The starting design is a nanobody modelled against small ribosomal subunit protein bS6 from the Microgenomates group. Its CDR loops lie across the target's strands, while its framework meets a neighboring target loop. Every structure and outcome here is computed, and none is measured.

Target: MKILKEKRVRSYELTFLVPASLTTVDIAAANTAVLALIKKHGLTITDQEDWGKKELAYPIRFSGKNEREAIYTHLVLEADAATVQAFEQAMYLQPNVIRHLLVQAEDAGTPVEDIKSGREA

Starting design: QVQLQESGGGLVQPGGSLRLSCAASGSGAYFLFMGWYRQAPGKQRELVAAIDYNGIADYADSVKGRFTISRDNAKNTVYLQMNSLKPEDTAVYYCTALEPRGPRVYWGQGTQVTVSS

A model of the two together, with the target as the first chain:
């Protein structure tokens, strides 16, 4: 039996913003495109929160308009670390996404015997 | 709980430079936006500059070409390099940060910048 390569599945948080000034149809299309991109890159959605329309922290110039409100979507994703960079590169190309933020979430599945300080303290 | 700690304000002559810093404390915190607002006496608070996690920056028209915003995500710190300062830049400068969880907005206590001959 071949020893399997180590798989480094980690948890990530994705927040992305779609202009609230778009039509309902175009907002839905932008959201669907992001979800399809997640599946295309083999990421798994473990949680989704649609926070709805919120004011932006400041007016953001996007596609020739100052956007003052956006539709916020927050996702928790599981992904192999090797695929995350490609997914983030593809996120930069998504039309109608004003901004996105992808960060590694805190390790909820950290092994009990080796939490950060176990052998050094 | 997140706390923002500002530094770098002071008195400077017209044409001079200052660099503001703002470090965010808080275990596990990360910010979609970090930035600077300012408020001159008798005026409303206004955006000066903001920068997202990926380095995309936005500036008020009145400071473009003179101010540069940057951030260090590992330190949760935002910087504002202010060059060619003018008397109309005199204000209290407030650091702000937006945590996408929630979302939640945080403000610093402000640092005075005074541009006077």
């Amino acid at each position: 039996m071949k020893i399997l390569k180590e798989k480094r599945v980690r948890s990530y948080e994705l927040t992305f913003l779609v202009p609230a000034s778009l039509t309902t149809v175009d907002i839905a299309a932008a959201n669907t495109a992001v979800l399809a991109l997640i599946k295309k890159h083999g990421l798994t959605i473990t949680d989704q929160e649609d926070w709805g329309k919120k004011e932006l922290a400041y007016p953001i110039r996007f596609s020739g308009k100052n956007e003052r409100e956006a539709i916020y979507t927050h996702l928790v994703l599981e992904a192999d670390a090797a695929t995350v960079q490609a997914f983030e590169q593809a996120m930069y190309l998504q039309p109608n996404v004003i901004r996105h933020l992808l960060v590694q979430a805190e390790d909820a599945g950290t092994p009990v015997e080796d939490i950060k300080s176990g052998r050094e303290a | 709980q997140v706390q923002l700690q500002e530094s770098g304000g002071g008195l400077v002559q017209p044409g001079g430079s200052l660099r503001l810093s703002c470090a965010a404390s808080g275990s596990g915190a990360y910010f979609l936006f970090m930035g600077w607002y300012r408020q001159a006496p008798g005026k409303q608070r206004e955006l000066v500059a903001a920068i997202d996690y990926n380095g995309i920056a936005d500036y008020a028209d009145s400071v473009k070409g003179r101010f540069t915003i940057s951030r260090d995500n590992a330190k949760n710190t935002v910087y504002l390099q202010m060059n060619s300062l003018k008397p109309e830049d005199t204000a209290v400068y407030y650091c702000t940060a937006l945590e996408p969880r929630g979302p939640r907005v945080y403000w610093g206590q402000g640092t005075q910048v005074t541009v006077s001959s």

Numbering runs sequentially along each chain, not by an antibody scheme, and residues belong to the binder unless marked as the target's. In CDR1, Y30, L32 and F33 cover a largely hydrophobic surface that includes target L17, I60 and L101. In CDR2, D52 and D58 form salt bridges with target R99. CDR3 reaches target E13, T15 and W51. This design is the first baseline.

## Y30R and G102Y

Q: Y30 hydrogen-bonds to target E13 and lies against target L101 and V103, while G102 grazes target W51. What do Y30R and G102Y do together?

A: Predicted affinity falls. No reliable pose emerges, so neither mutation can be singled out.

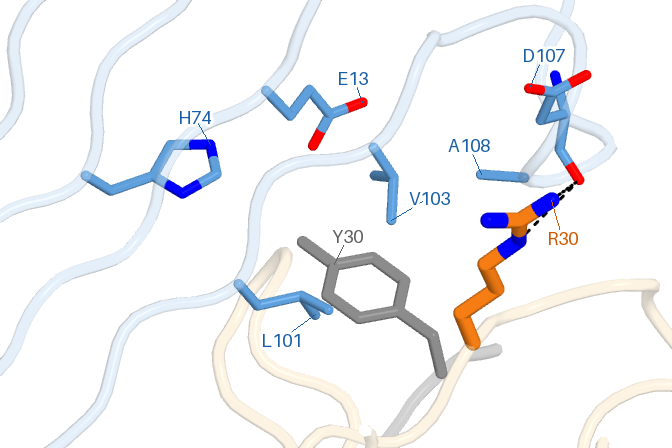
Y30R is shown near target E13, L101 and V103, with the old side chain gray, the new one orange and target residues blue. Here and below, any dashes link polar atoms that lie close in one sampled model; some don't hold up in repeat predictions, and the text doesn't count them.

## N54D

Q: N54 rests on target Y92, hydrogen-bonding to it and to the backbone of target H100. How does N54D, similar in shape but charged, fare?

A: It is predicted to be damaging, and its placement is uncertain. Aspartate lacks the amide's hydrogen-bond donor, which this site may need.

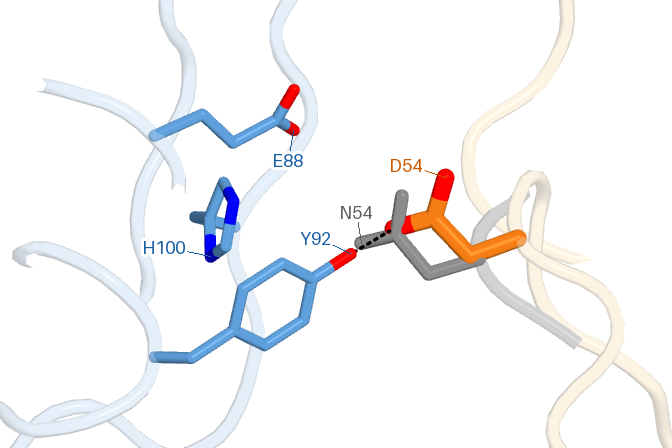
N54D is shown with target E88, Y92 and H100.

## P100V and P103Q

Q: In CDR3, P100 touches target T15 and L101, and P103 touches target W51. What follows from P100V with P103Q?

A: The variant comes out ahead in the prediction and becomes the baseline. V100 keeps the old contacts and adds target W51, while Q103 meets target W51 and K54. Wider coverage by CDR3 may outweigh Y30's loss of contact with target E13 and L101, though the credit cannot be divided between the mutations.

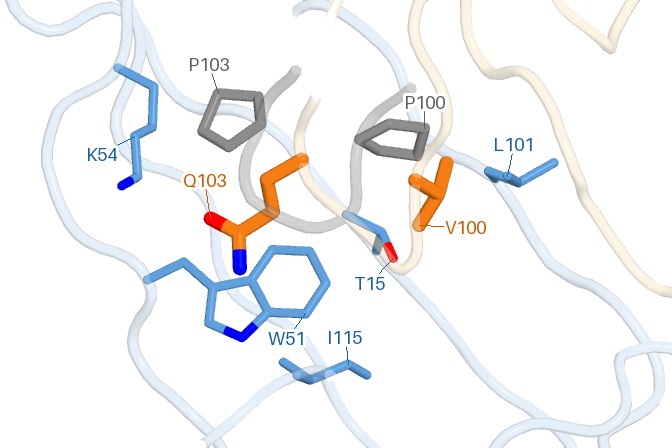
P100V and P103Q are shown with target T15, W51, K54 and L101.

## G28M and N54K

Q: G28 in CDR1 has no steady partner, and N54 bonds to target Y92 and H100. What about G28M with N54K?

A: The pair is computed to be strongly unfavorable, with no dependable pose. Lysine may be too long for asparagine's hydrogen bonds, but G28M could also contribute.

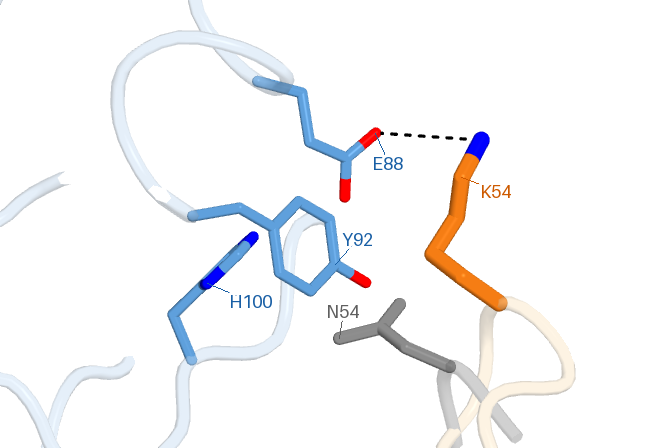
N54K appears beside target E88, Y92 and H100.

## L32P and A50T

Q: L32 sits against target L17, and A50 in CDR2 against target Y58. How do L32P and A50T affect the design?

A: It is far less likely to bind, by the model, and cannot be placed reliably. Proline might distort CDR1, or threonine might crowd the target's tyrosine.

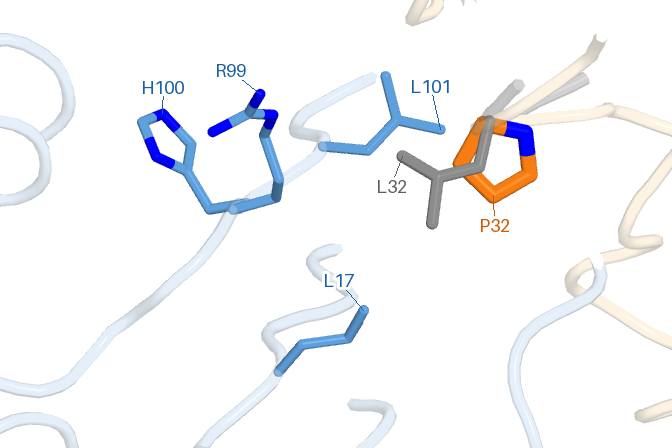
L32P is shown with target L17, R99 and L101.

## R101N and R104F

Q: In the baseline's CDR3, R101 leans on target I115, and R104 has no lasting contact. What happens with R101N and R104F?

A: Predicted affinity falls sharply. N101 meets target W51 and F104 brushes target R119, but the binder shifts. V100 and Q103 lose target W51, and F33 loses target L17, which probably costs more than the new contacts return.

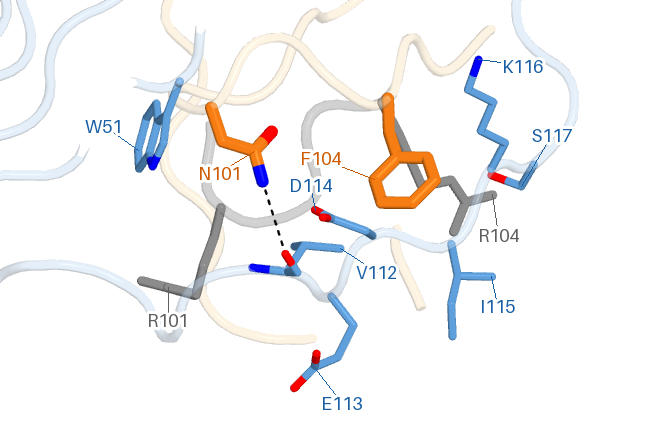
R101N and R104F are shown near target W51 and I115, with the old binder laid onto the new pose.

## R104A

Q: R104 has no stable partner on the target. What does R104A do alone?

A: It is predicted to be tolerated, leaving things about level, and the baseline keeps R104. Alanine finds no partner either, suggesting that this arginine adds little to the interface.

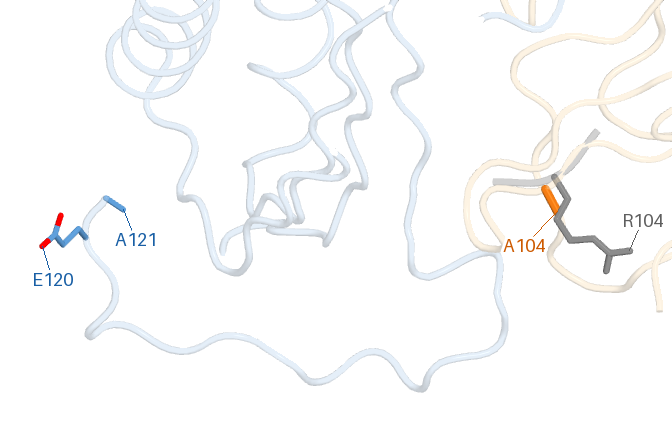
R104A is shown with target E120 and A121.

## F33G and R101S

Q: F33 nestles among target L17, A57, Y58, I60 and R99, while R101 touches target I115. Where do F33G and R101S leave the design?

A: It comes out far behind in the prediction, without a trustworthy pose. Removing the aromatic ring plausibly leaves a gap in the interface, although R101S may share the cost.

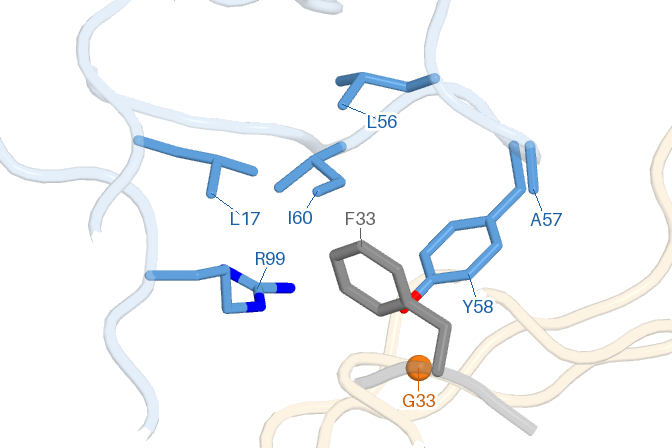
F33G is shown among target L17, A57, Y58, I60 and R99.

## G102W

Q: G102 in CDR3 now just brushes target R119. What does G102W bring?

A: The mutation is computed to be unfavorable. Tryptophan makes no lasting contact, and the binder moves. Taken with the variant containing G102Y, this suggests that the loop prefers glycine's small size or flexibility.

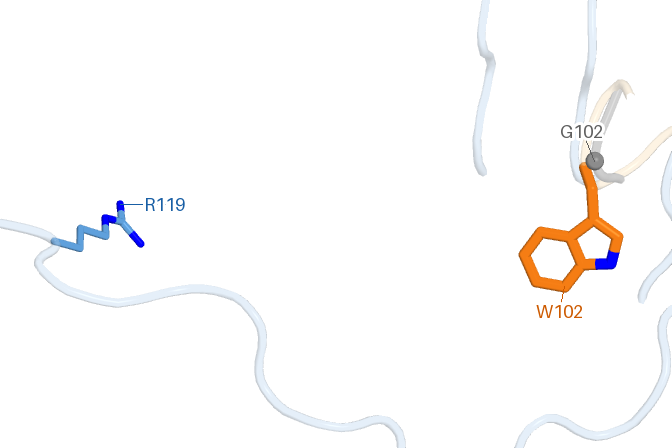
G102W appears with target R119.

## L32I

Q: L32 contacts target L17. How does L32I, which only moves a branch in the side chain, compare?

A: This variant is less likely to bind, by the model. I32 touches target L101 instead of L17, and F33 gains target L56. Shape seems to matter here as well as hydrophobicity.

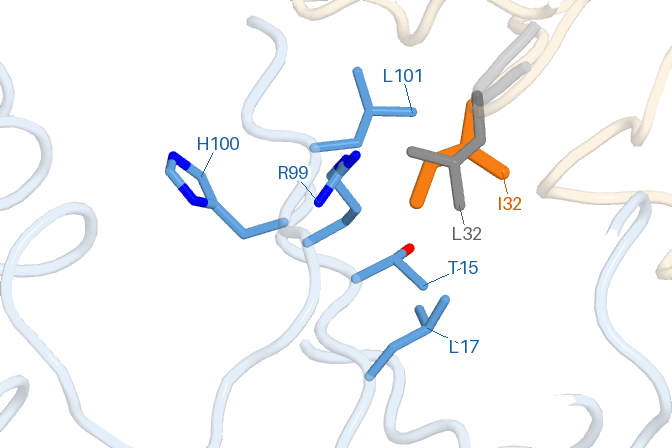
L32I is shown with target T15, L17 and L101.

## D52G and Y106F

Q: D52 lies against target R99 and forms a salt bridge with it, while Y106 in CDR3 has no steady contact. What comes of D52G with Y106F?

A: The pair is predicted to be severely damaging, and the pose is unresolved. Losing the charge pair is a plausible cause, but this variant cannot separate the mutations.

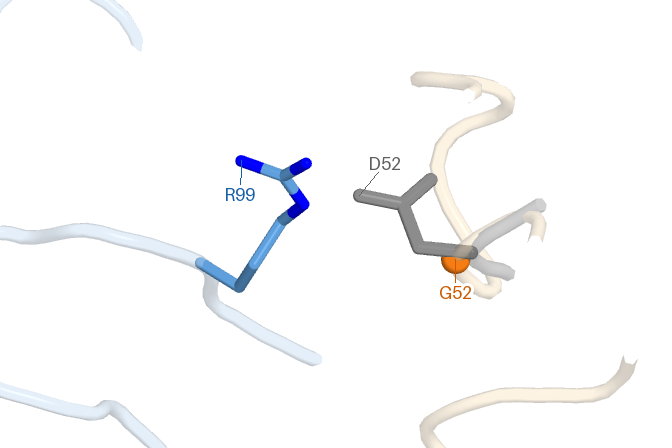
D52G is shown beside target R99.

## L98D

Q: L98 in CDR3 only skims target A57 and Y72. What happens when L98D puts a charge there?

A: Predicted affinity rises, and L98D joins P100V and P103Q in the baseline. D98 skims the same residues, while L32 regains target L101. The contacts at position 98 do not explain the gain, so the effect may be indirect.

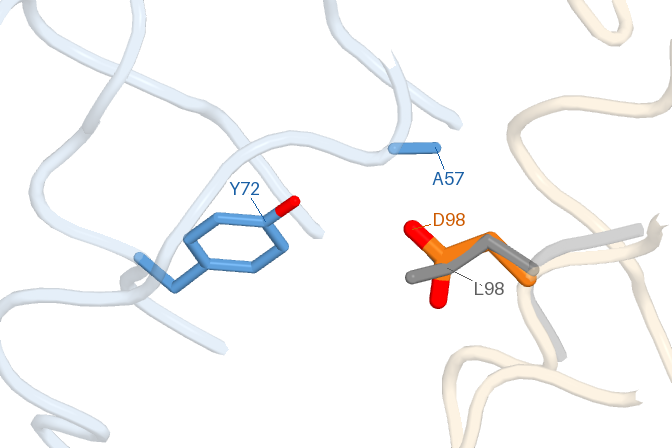
L98D is shown with target A57 and Y72.

## D52G

Q: D52 still pairs with target R99 in the new baseline. What does D52G do by itself?

A: It is computed to be highly unfavorable. G52 has no steady contact, I56 loses target R99, and N54 loses its bond to the backbone of target H100. The aspartate appears both to supply charge and to hold CDR2 in position.

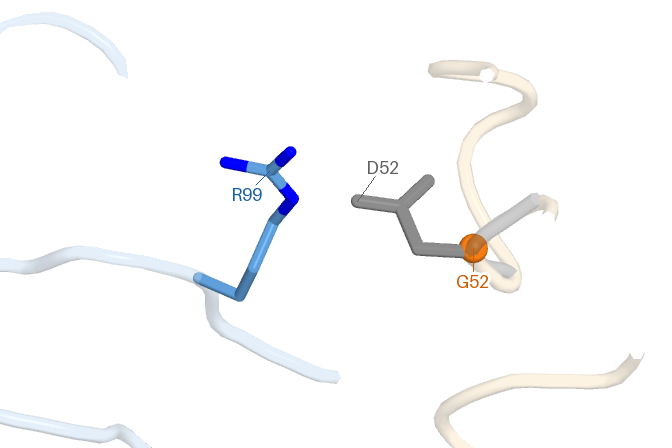
D52G appears with target R99.

## N54I

Q: N54 both rests on target Y92 and hydrogen-bonds to target Y92 and H100. How does the hydrophobic mutation N54I fare?

A: Predicted affinity falls steeply. I54 still touches target Y92, but both hydrogen bonds vanish, and D52 fits less closely against target R99. All the replacements tried here are consistent with a need for a compact, neutral amide.

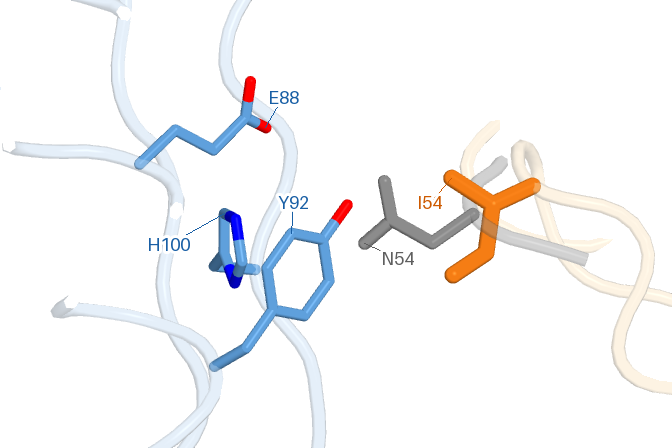
N54I is shown near target E88, Y92 and H100.

## Q103I

Q: Q103 lies against target W51 and K54, and now hydrogen-bonds to that lysine. What is the effect of Q103I?

A: The variant comes out behind in the prediction. I103 scarcely reaches target K54, and the binder repositions. D98 settles against target A57, but L32 loses target L101 and V100 loses target W51. Glutamine's reach and polar tip probably help anchor this edge.

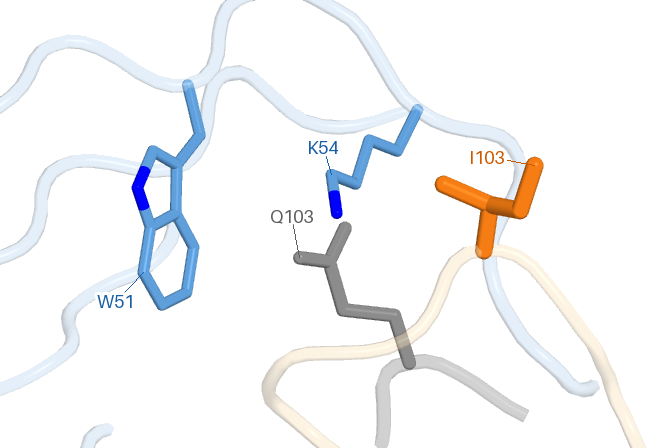
Q103I is shown with target W51 and K54.

## L32N and D58L

Q: L32 touches target L17 and L101. D58 rests on and hydrogen-bonds to target Y58, and forms a salt bridge with target R99. What do L32N and D58L do?

A: Together they are predicted to be very damaging, and no convincing pose results. One puts a polar group on a hydrophobic patch and the other removes a charge partner, so either could be responsible.

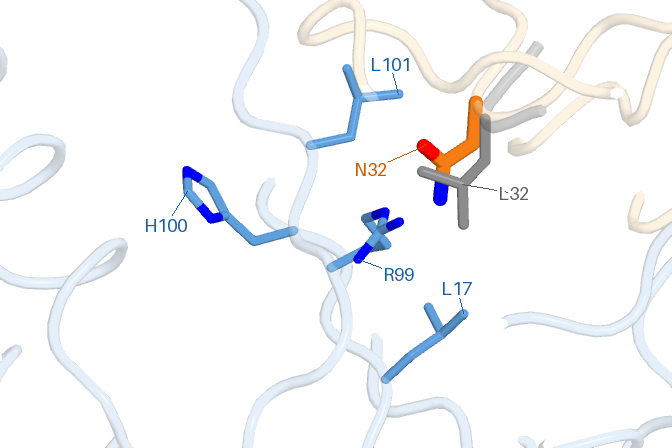
L32N appears with target L17, R99 and L101.

## What this target wants

The best design carries L98D, P100V and P103Q. It comes out far ahead of the start in the prediction, and its interface is modelled with confidence.

Final design: QVQLQESGGGLVQPGGSLRLSCAASGSGAYFLFMGWYRQAPGKQRELVAAIDYNGIADYADSVKGRFTISRDNAKNTVYLQMNSLKPEDTAVYYCTADEVRGQRVYWGQGTQVTVSS

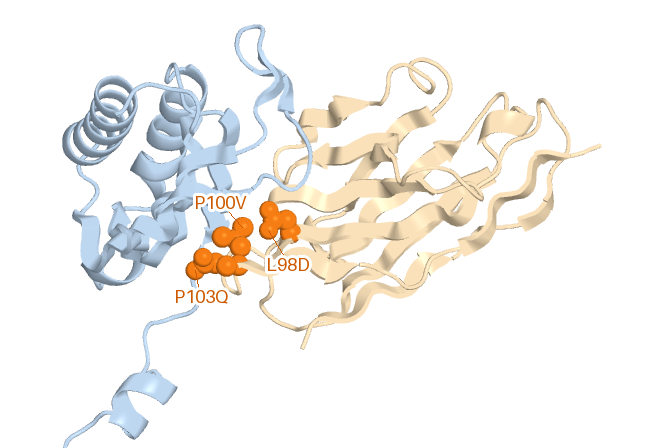
The final complex shows the target in pale blue and the binder in pale orange, with the side chains changed by L98D, P100V and P103Q as orange spheres.

The predictions favor hydrophobic cover for target L17, I60, L101 and V103, supplied by leucine at 32 and aromatic rings at 30, 33 and 53. They favor acidic residues facing target R99, most clearly at 52 and probably at 58, and asparagine at 54 for target Y92 and the H100 backbone. Y37, L47 and A50 meet the target loop at A57 and Y58, though none is tested alone.

In CDR3, the predictions favor aspartate at 98, and valine at 100 together with glutamine at 103 around target W51 and K54. R101 pairs with target E13 in the final model, while position 104 tolerates alanine. The predictions argue against bulky rings at 102, isoleucine at 32, stripping the side chain from 52, and trading the hydrogen-bonding amides at 54 and 103 for hydrophobic groups.